User: A lysine sits amid leucines and phenylalanines on the helical surface of this target, a threonine transporter from Acinetobacter. How does a 69-residue minibinder meet it?

Target: MEVGLRSLALLVAGYPKVFDLNHLVLFDFIAIHTEQFGGLKNLHPENRYHNTELLVRRPIISEGLRLFAIKGLIETKVTCTGFVYTAGESSQFFLTALSSDYIKSLNERCDWVIEKYGEYTYSELRAEINNIFEEWIEEFNSDIDGKKL

Starting binder: YSKKEKEALFLEILDQLIKLAKKINKNGKDEYIKKALASFLELFFKFFSGGEDIEEAEKEFKALLKKYN

Folding the sequences together gives this model.
């Protein structure tokens, strides 16, 4: 559903950069949680149990990228470490034709994610996300590991 | 329905979206094309996320093709 369109919007926002699946999964997570990262209000209600969200969403994003690539909206390159993706030539026209308030709001969040985090490595992105979850987990687990706050 | 059959149906729906998007870019004031695009887009969102009944998705797709043929 919107997962494939969100991936396309992220690639359009980052054009002409290429991204691998791992980056896109983390960008997608940030794009739906922009408020938690200091950005725009979330499009959907926040759920406190998002730790497994990345694992569940990865195969969905991968399938969306493949389907959109078959139709030329996304270009795929094979590298020695796997696939990388970029926006296809028709992707901007396609997104523009899908004018709705939801799509506009989605594009704004994807643009923000790429503007802020587009140059981050996977490790830096993972660290940024973990700081949010570790803050939640650390508050819950602080007495368990013996560290005092 | 197999994973390949579900995928093929969603690729057909995506084809219609791309075709209608191209028509809007060339003739952006045609309300018939806009209504058709909105209908296929709603179907796409409903069924692309997985877990949807492929038989119901195909039935709706055929109905939309008949309506906006």
């Amino acid at each position: 559903m919107e997962v494939g369109l969100r991936s396309l919007a992220l690639l359009v926002a980052g054009y002409p950069k290429v991204f691998d699946l791992n980056h896109l999964v983390l960008f997608d997570f940030i794009a739906i949680h922009t408020e938690q990262f200091g950005g725009l209000k979330n499009l959907h209600p926040e759920n406190r149990y998002h730790n497994t969200e990345l694992l569940v969403r990865r195969p969905i994003i991968s399938e969306g990228l493949r389907l959109f690539a078959i139709k030329g909206l996304i270009e795929t390159k094979v590298t020695c470490t796997g696939f990388v993706y970029t926006a296809g030539e028709s992707s901007q026209f396609f997104l523009t034709a899908l004018s709705s308030d939801y799509i506009k709001s989605l594009n704004e969040r994807c643009d923000w994610v790429i503007e802020k985090y587009g140059e981050y490595t996977y490790s830096e992105l993972r660290a940024e996300i973990n700081n949010i979850f570790e803050e939640w987990i650390e508050e819950f687990n602080s007495d368990i590991d013996g560290k005092k706050l | 329905y197999s994973k390949k059959e579900k995928e093929a149906l969603f690729l057909e729906i995506l084809d219609q979206l791309i075709k209608l998007a191209k028509k809007i870019n060339k003739n952006g004031k045609d309300e018939y094309i806009k209504k058709a695009l909105a209908s296929f887009l709603e179907l796409f969102f409903k069924f692309f996320s997985g877990g949807e009944d492929i038989e119901e998705a195909e039935k709706e797709f055929k109905a939309l093709l008949k309506k906006y043929n």

Reply: That lysine is the target's Lys71. The binder's first helix forms a salt bridge to it through Asp15 and lays hydrophobic side chains along the target's Leu67, Phe68 and Phe94. Its second helix covers the target's Leu98 and N-terminus. Every structure and change in binding here is a computer prediction, with no laboratory measurement behind it.

User: The first round gives the binder glutamate in place of Lys6 and lysine in place of Asn25. What happens?

Reply: Predicted affinity is higher, so this becomes the running best. Position 6 has no consistent target contact either way, and Lys25 rests on the target's Phe93 as asparagine does. The contacts leave the gain unexplained.

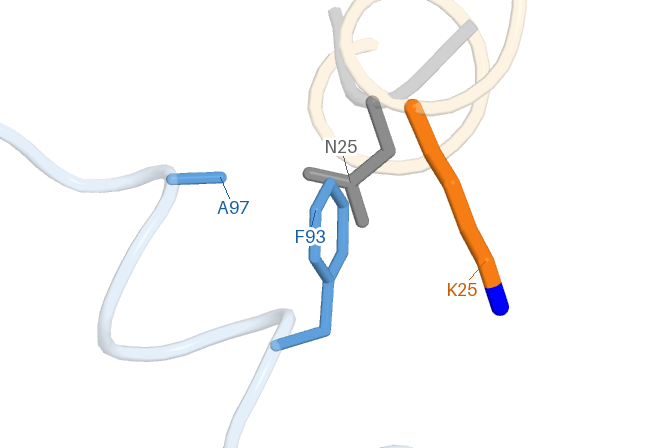
Lysine in place of Asn25 near Phe93 and Ala97, with the old side chain gray, the new one orange and target residues blue. Dashes in these pictures mark polar contacts in a single prediction; the text follows the consensus of the predictions, so the two can differ.

User: What about methionine in place of Leu14 and phenylalanine in place of Leu37?

Reply: The variant scores far below the running best, with no reliable binding pose. Leu14 normally nestles against the target's Phe68, Lys71 and Leu73, and Leu37 against its Leu98. Either mutation could spoil the fit.

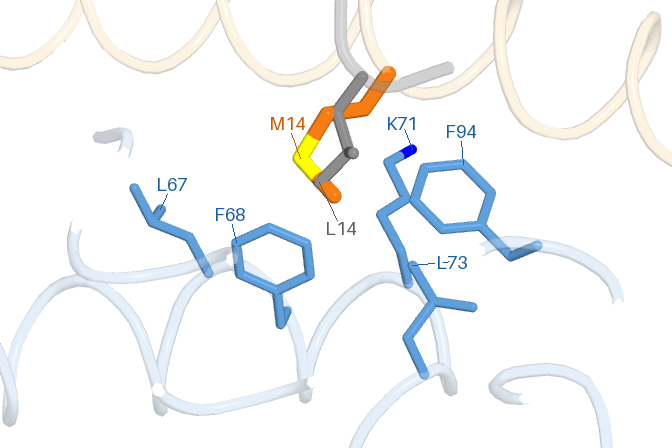
Methionine in place of Leu14, with the target's Phe68, Lys71 and Leu73.

User: And phenylalanine in place of Leu14, with arginine in place of Ser49?

Reply: That is expected to be a weaker binder. The ring additionally reaches the target's Phe94, and Arg49 forms a salt bridge with its Glu2, but the binder's Phe10 leaves the target's Phe68. The bulkier ring may displace its neighbor.

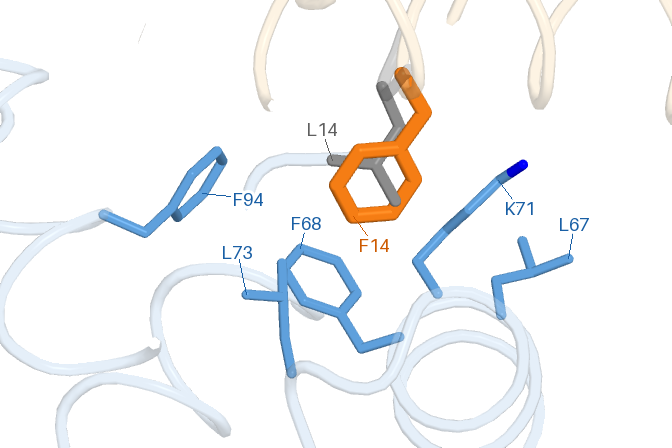
Phenylalanine in place of Leu14, with the target's Phe68, Leu73 and Phe94.

User: How do methionine in place of Leu11, tryptophan in place of Ile24 and serine in place of Phe45 fare?

Reply: Together they are predicted to weaken binding. Met11 adds the target's Ile70, and Trp24 settles onto its Phe93 and Ala97. However, Ser45 gives up the target's Leu5, Tyr102 and Ile103, and the binder's Leu37 loses the target's Leu98. Those losses may outweigh the gains.

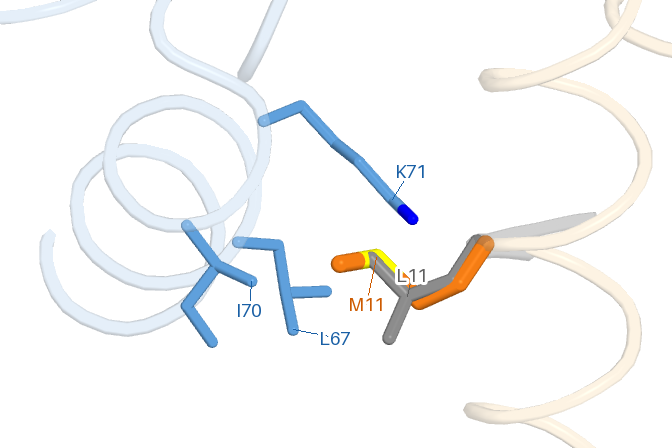
Methionine in place of Leu11, with the target's Leu67, Ile70 and Lys71.

User: Suppose we put serine in place of Ala21 and glutamine in place of Phe45?

Reply: Predicted affinity hardly moves, and the running best stays. Ser21 touches the target's Phe94 as alanine does. Gln45 trades the ring's hydrophobic partners for the target's Glu2, suggesting that the ring is dispensable.

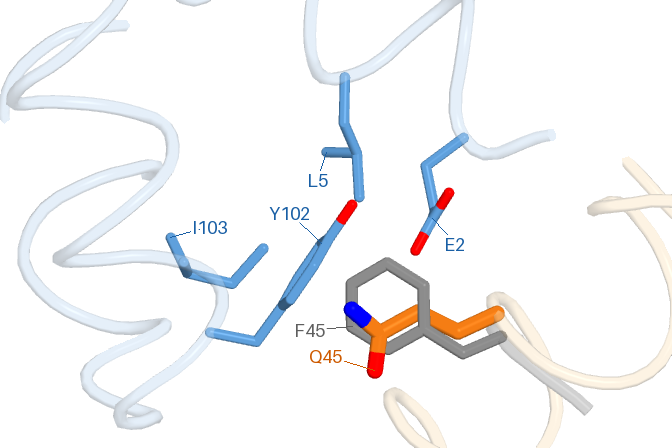
Glutamine in place of Phe45, with the target's Glu2, Leu5, Tyr102 and Ile103.

User: What follows from tryptophan in place of Glu7 and tyrosine in place of Leu11?

Reply: A much poorer predicted binder, whose placement is uncertain. Tryptophan cannot keep Glu7's salt bridge to the target's Arg66, and tyrosine may be too large for Leu11's spot against the target's Leu67 and Lys71.

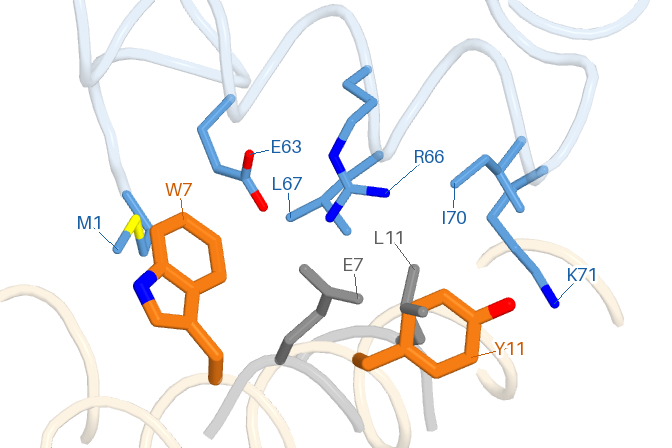
Tryptophan in place of Glu7 and tyrosine in place of Leu11, with the target's Arg66, Leu67 and Lys71.

User: What of serine in place of Tyr1, methionine in place of Ile24 and phenylalanine in place of Leu41?

Reply: This scores above the running best and replaces it. Where Leu41 meets only the target's Leu98, Phe41 also reaches Leu5, Ser100 and Ile103, while the binder's Phe45 withdraws from Leu5 and Ile103. Met24 rests on the target's Ala97, and Ser1 has no lasting contact. Better filling of a hydrophobic hollow is a plausible cause, though the ring is not tested alone.

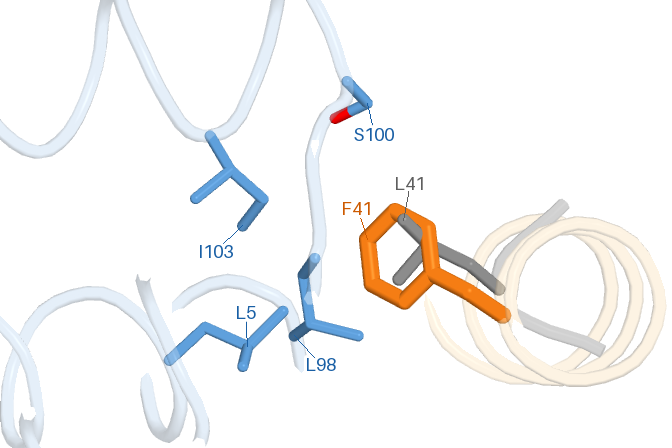
Phenylalanine in place of Leu41, with the target's Leu5, Leu98, Ser100 and Ile103.

User: How about tyrosine in place of Leu11, phenylalanine in place of Leu14 and leucine in place of Lys25?

Reply: Predicted affinity is far lower, and no trustworthy pose emerges. Both original leucines press on the target's Lys71, so two rings there could crowd the interface. Leu25's share is unknown.

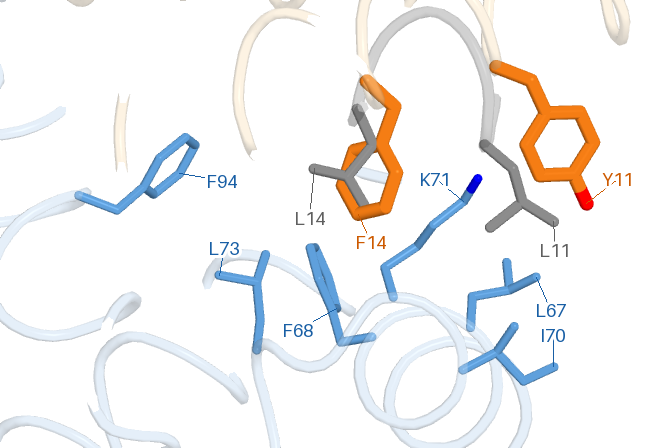
Tyrosine in place of Leu11 and phenylalanine in place of Leu14, with the target's Leu67, Phe68 and Lys71.

User: And glutamate in place of Leu17, with methionine in place of Lys25?

Reply: These are predicted to weaken binding greatly, leaving the pose unresolved. Leu17 and Lys25 lie against the target's Phe94 and Phe93, respectively. Burying a negative charge beside Phe94 is probably costly.

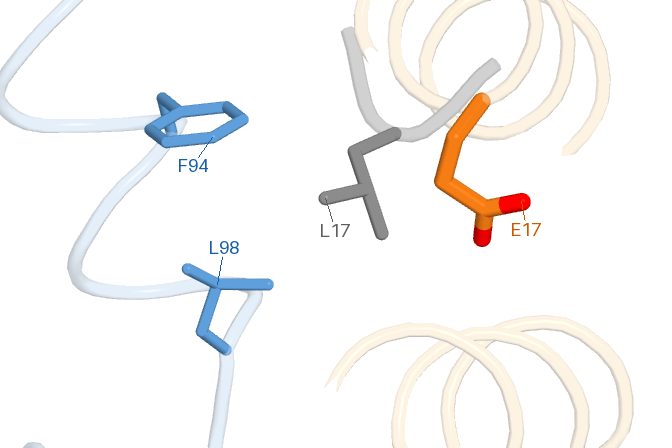
Glutamate in place of Leu17, laid onto the running best's pose, with the target's Phe94 and Leu98.

User: What does a round with valine in place of Leu14, glutamine in place of Leu17 and arginine in place of Ser49 give?

Reply: It is expected to be a far weaker binder. The shorter Val14 keeps the target's Lys71 but loses Phe68, Leu73 and Phe94. Gln17 brings a polar group against Phe94, and Arg49 finds no stable partner. The hydrophobic center seems underfilled.

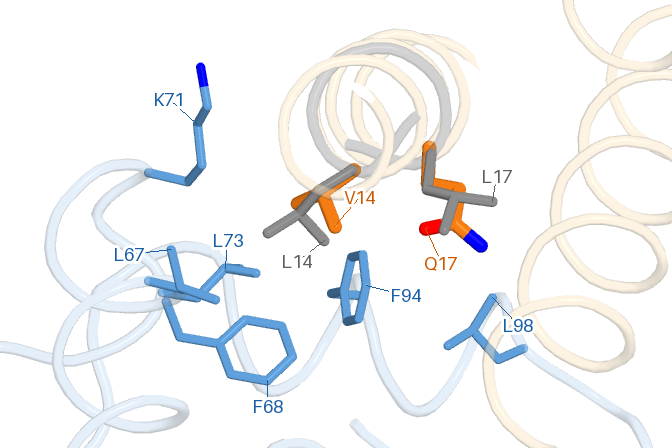
Valine in place of Leu14 and glutamine in place of Leu17, with the target's Phe68, Leu73 and Phe94.

User: What happens with serine in place of Ala21 and methionine in place of Phe48?

Reply: The result is a better predicted binder and the new running best. Met48 retains the packing and backbone hydrogen bond with the target's Met1 and adds its Glu2 and Leu5. The binder's Phe44 also gains the target's Phe68. Ser21 still touches the target's Phe94 and appears earlier in a neutral pair, so the flexible methionine is the likelier contributor.

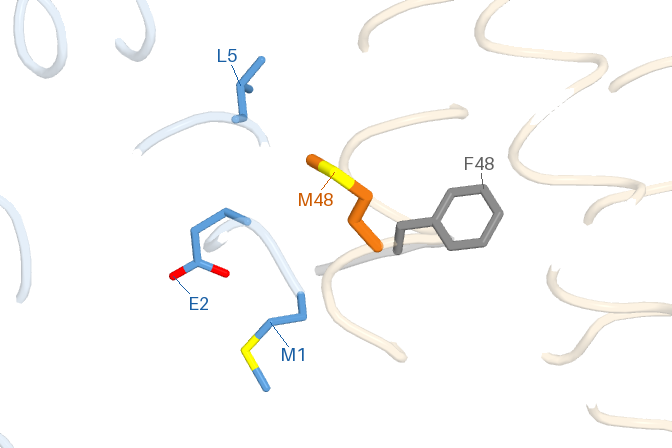
Methionine in place of Phe48, with the target's Met1, Glu2 and Leu5.

User: And leucine in place of Ile18, with alanine in place of Phe41?

Reply: The pair scores below the running best. Leu18 holds the target's Lys71 and Leu73 but misses Phe94. Ala41 only grazes the target's Leu98, presumably leaving the ring's hollow empty.

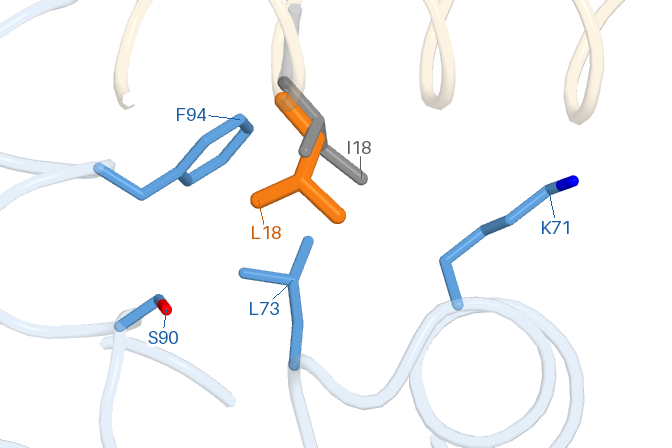
Leucine in place of Ile18, with the target's Lys71, Leu73 and Phe94.

User: How do tyrosine in place of Lys25, tryptophan in place of Phe45 and phenylalanine in place of Ser49 do?

Reply: Predicted affinity is much lower. Tyr25 and Trp45 keep the target's Phe93 and Tyr102, respectively, and Phe49 leans on its Glu2. Yet the binder's Ser21, Met24 and Phe41 all shed contacts, as though the added bulk shifts both helices.

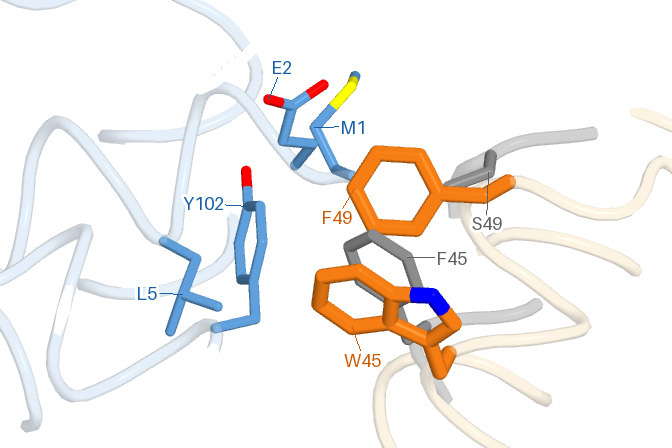
Tryptophan in place of Phe45 and phenylalanine in place of Ser49, with the target's Glu2 and Tyr102.

User: What about valine in place of Ile18, isoleucine in place of Leu37 and tyrosine in place of Glu52?

Reply: The variant scores about level with the running best, which stays. Val18 loses the target's Lys71 but keeps Leu73 and Phe94, while Ile37 preserves contact with its Ala97 and Leu98. Tyr52, in a loop, has no regular partner. These conservative swaps appear tolerable.

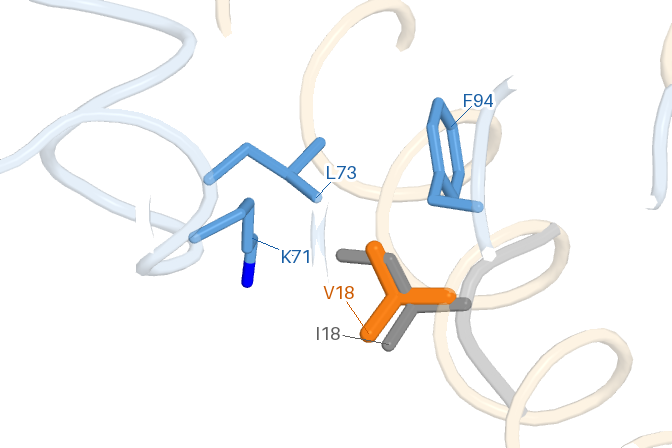
Valine in place of Ile18, with the target's Lys71, Leu73 and Phe94.

User: Suppose we use tyrosine in place of Met24 and methionine in place of Lys25?

Reply: That makes a poorer predicted binder. Position 24 moves from the target's Phe93 to Ala97, and Met25 spreads over Phe93, Thr96 and Ala97. The binder's Phe41 loses the target's Ser100, but the contacts offer no clear explanation.

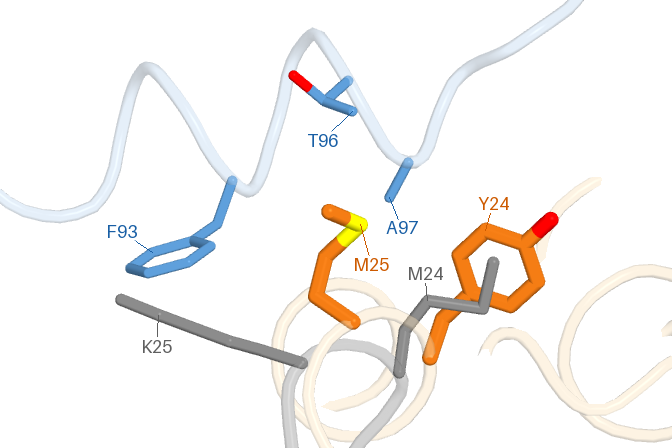
Tyrosine in place of Met24 and methionine in place of Lys25, with the target's Phe93, Thr96 and Ala97.

User: And arginine in place of Leu17, with phenylalanine in place of Leu37?

Reply: They are predicted to weaken binding sharply, and no dependable pose remains. Arginine would bring charge against the target's Phe94, and the ring may not fit beside its Ala97 and Leu98. Either could be responsible.

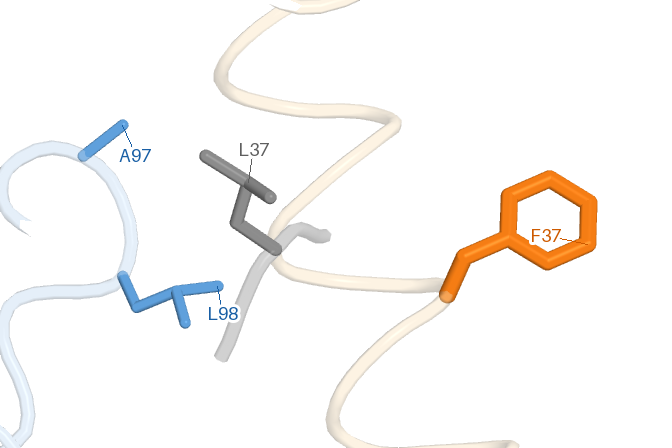
Phenylalanine in place of Leu37, laid onto the running best's pose, with the target's Ala97 and Leu98.

User: What comes of tyrosine in place of Ile18 and tyrosine in place of Met48?

Reply: Predicted affinity is lower. Tyr18 exchanges the target's Lys71 for Ser90. Tyr48 hydrogen-bonds to the backbone of the target's Gly4 but loses Leu5 and the backbone bond to Met1. Rigid rings may follow these surfaces less closely.

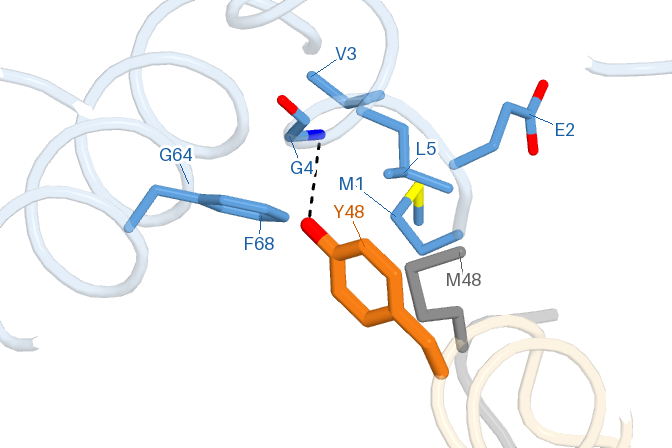
Tyrosine in place of Met48, with the target's Met1, Gly4 and Leu5.

User: How about valine in place of Glu7 and phenylalanine in place of Ser49?

Reply: This scores far below the running best, without a credible pose. Valine removes the salt bridge to the target's Arg66, which may matter more than relieving repulsion from its Glu63. Phe49 could also crowd the target's N-terminus, which serine only brushes.

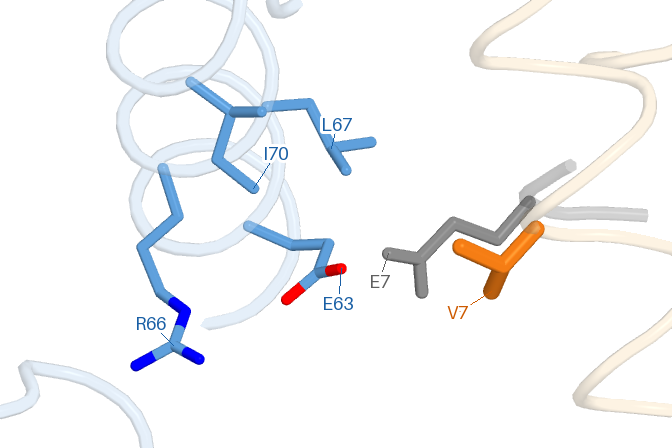
Valine in place of Glu7, with the target's Glu63, Arg66 and Leu67.

User: And glutamine in place of Glu12, glutamine in place of Phe45 and proline in place of Asp53?

Reply: Predicted binding is essentially unchanged, so none is carried forward. Positions 12 and 53 have no persistent target contact. Gln45 merely skims the target's Tyr102, again suggesting that the ring resting there adds little.

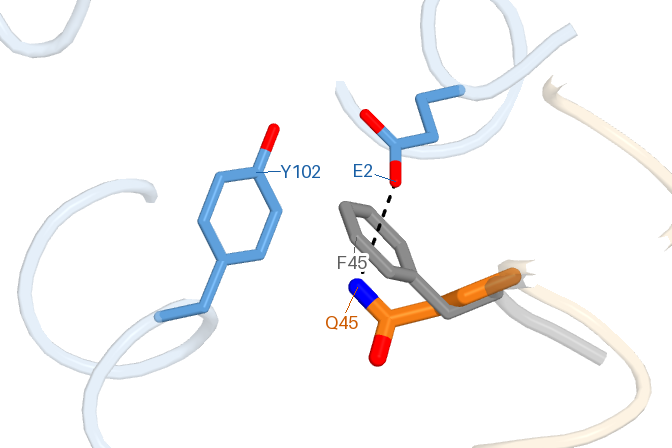
Glutamine in place of Phe45, with the target's Glu2 and Tyr102.

User: Which design comes out best overall?

Reply: The one from round eleven, which carries Ser1, Glu6, Ser21, Met24, Lys25, Phe41 and Met48. It is expected to be a much stronger binder than the start, and its interface is modelled with confidence.

Final binder: SSKKEEEALFLEILDQLIKLSKKMKKNGKDEYIKKALASFFELFFKFMSGGEDIEEAEKEFKALLKKYN

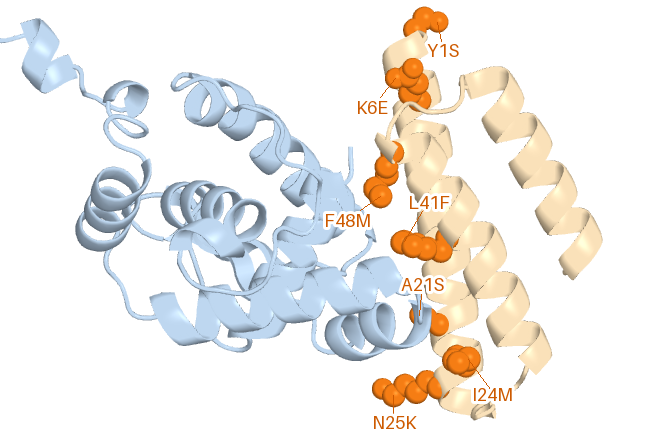
The final complex, with the target pale blue, the binder pale orange and side chains that differ from the start as orange spheres.

User: So what does this target want from a binder?

Reply: The predictions favor medium-sized, branched hydrophobic residues along the target's surface from Leu67 to Leu98: the binder's Leu11, Leu14, Leu17, Ile18 and Leu37, with valine tolerated at 18 and isoleucine at 37. Alongside them, the best design keeps Glu7 paired with the target's Arg66 and Asp15 with its Lys71. On the second helix, the predictions favor phenylalanine at 41, between the target's Leu5, Leu98 and Ile103, and methionine at 48 against its N-terminus. Position 45 accepts glutamine.

They disfavor rings at binder positions 11, 14, 18 and 37, a smaller residue at 14 or 41, polar or charged groups at 17, bulk at 49 and loss of the acid at 7. Since the mutations always come in combination, each preference is an inference.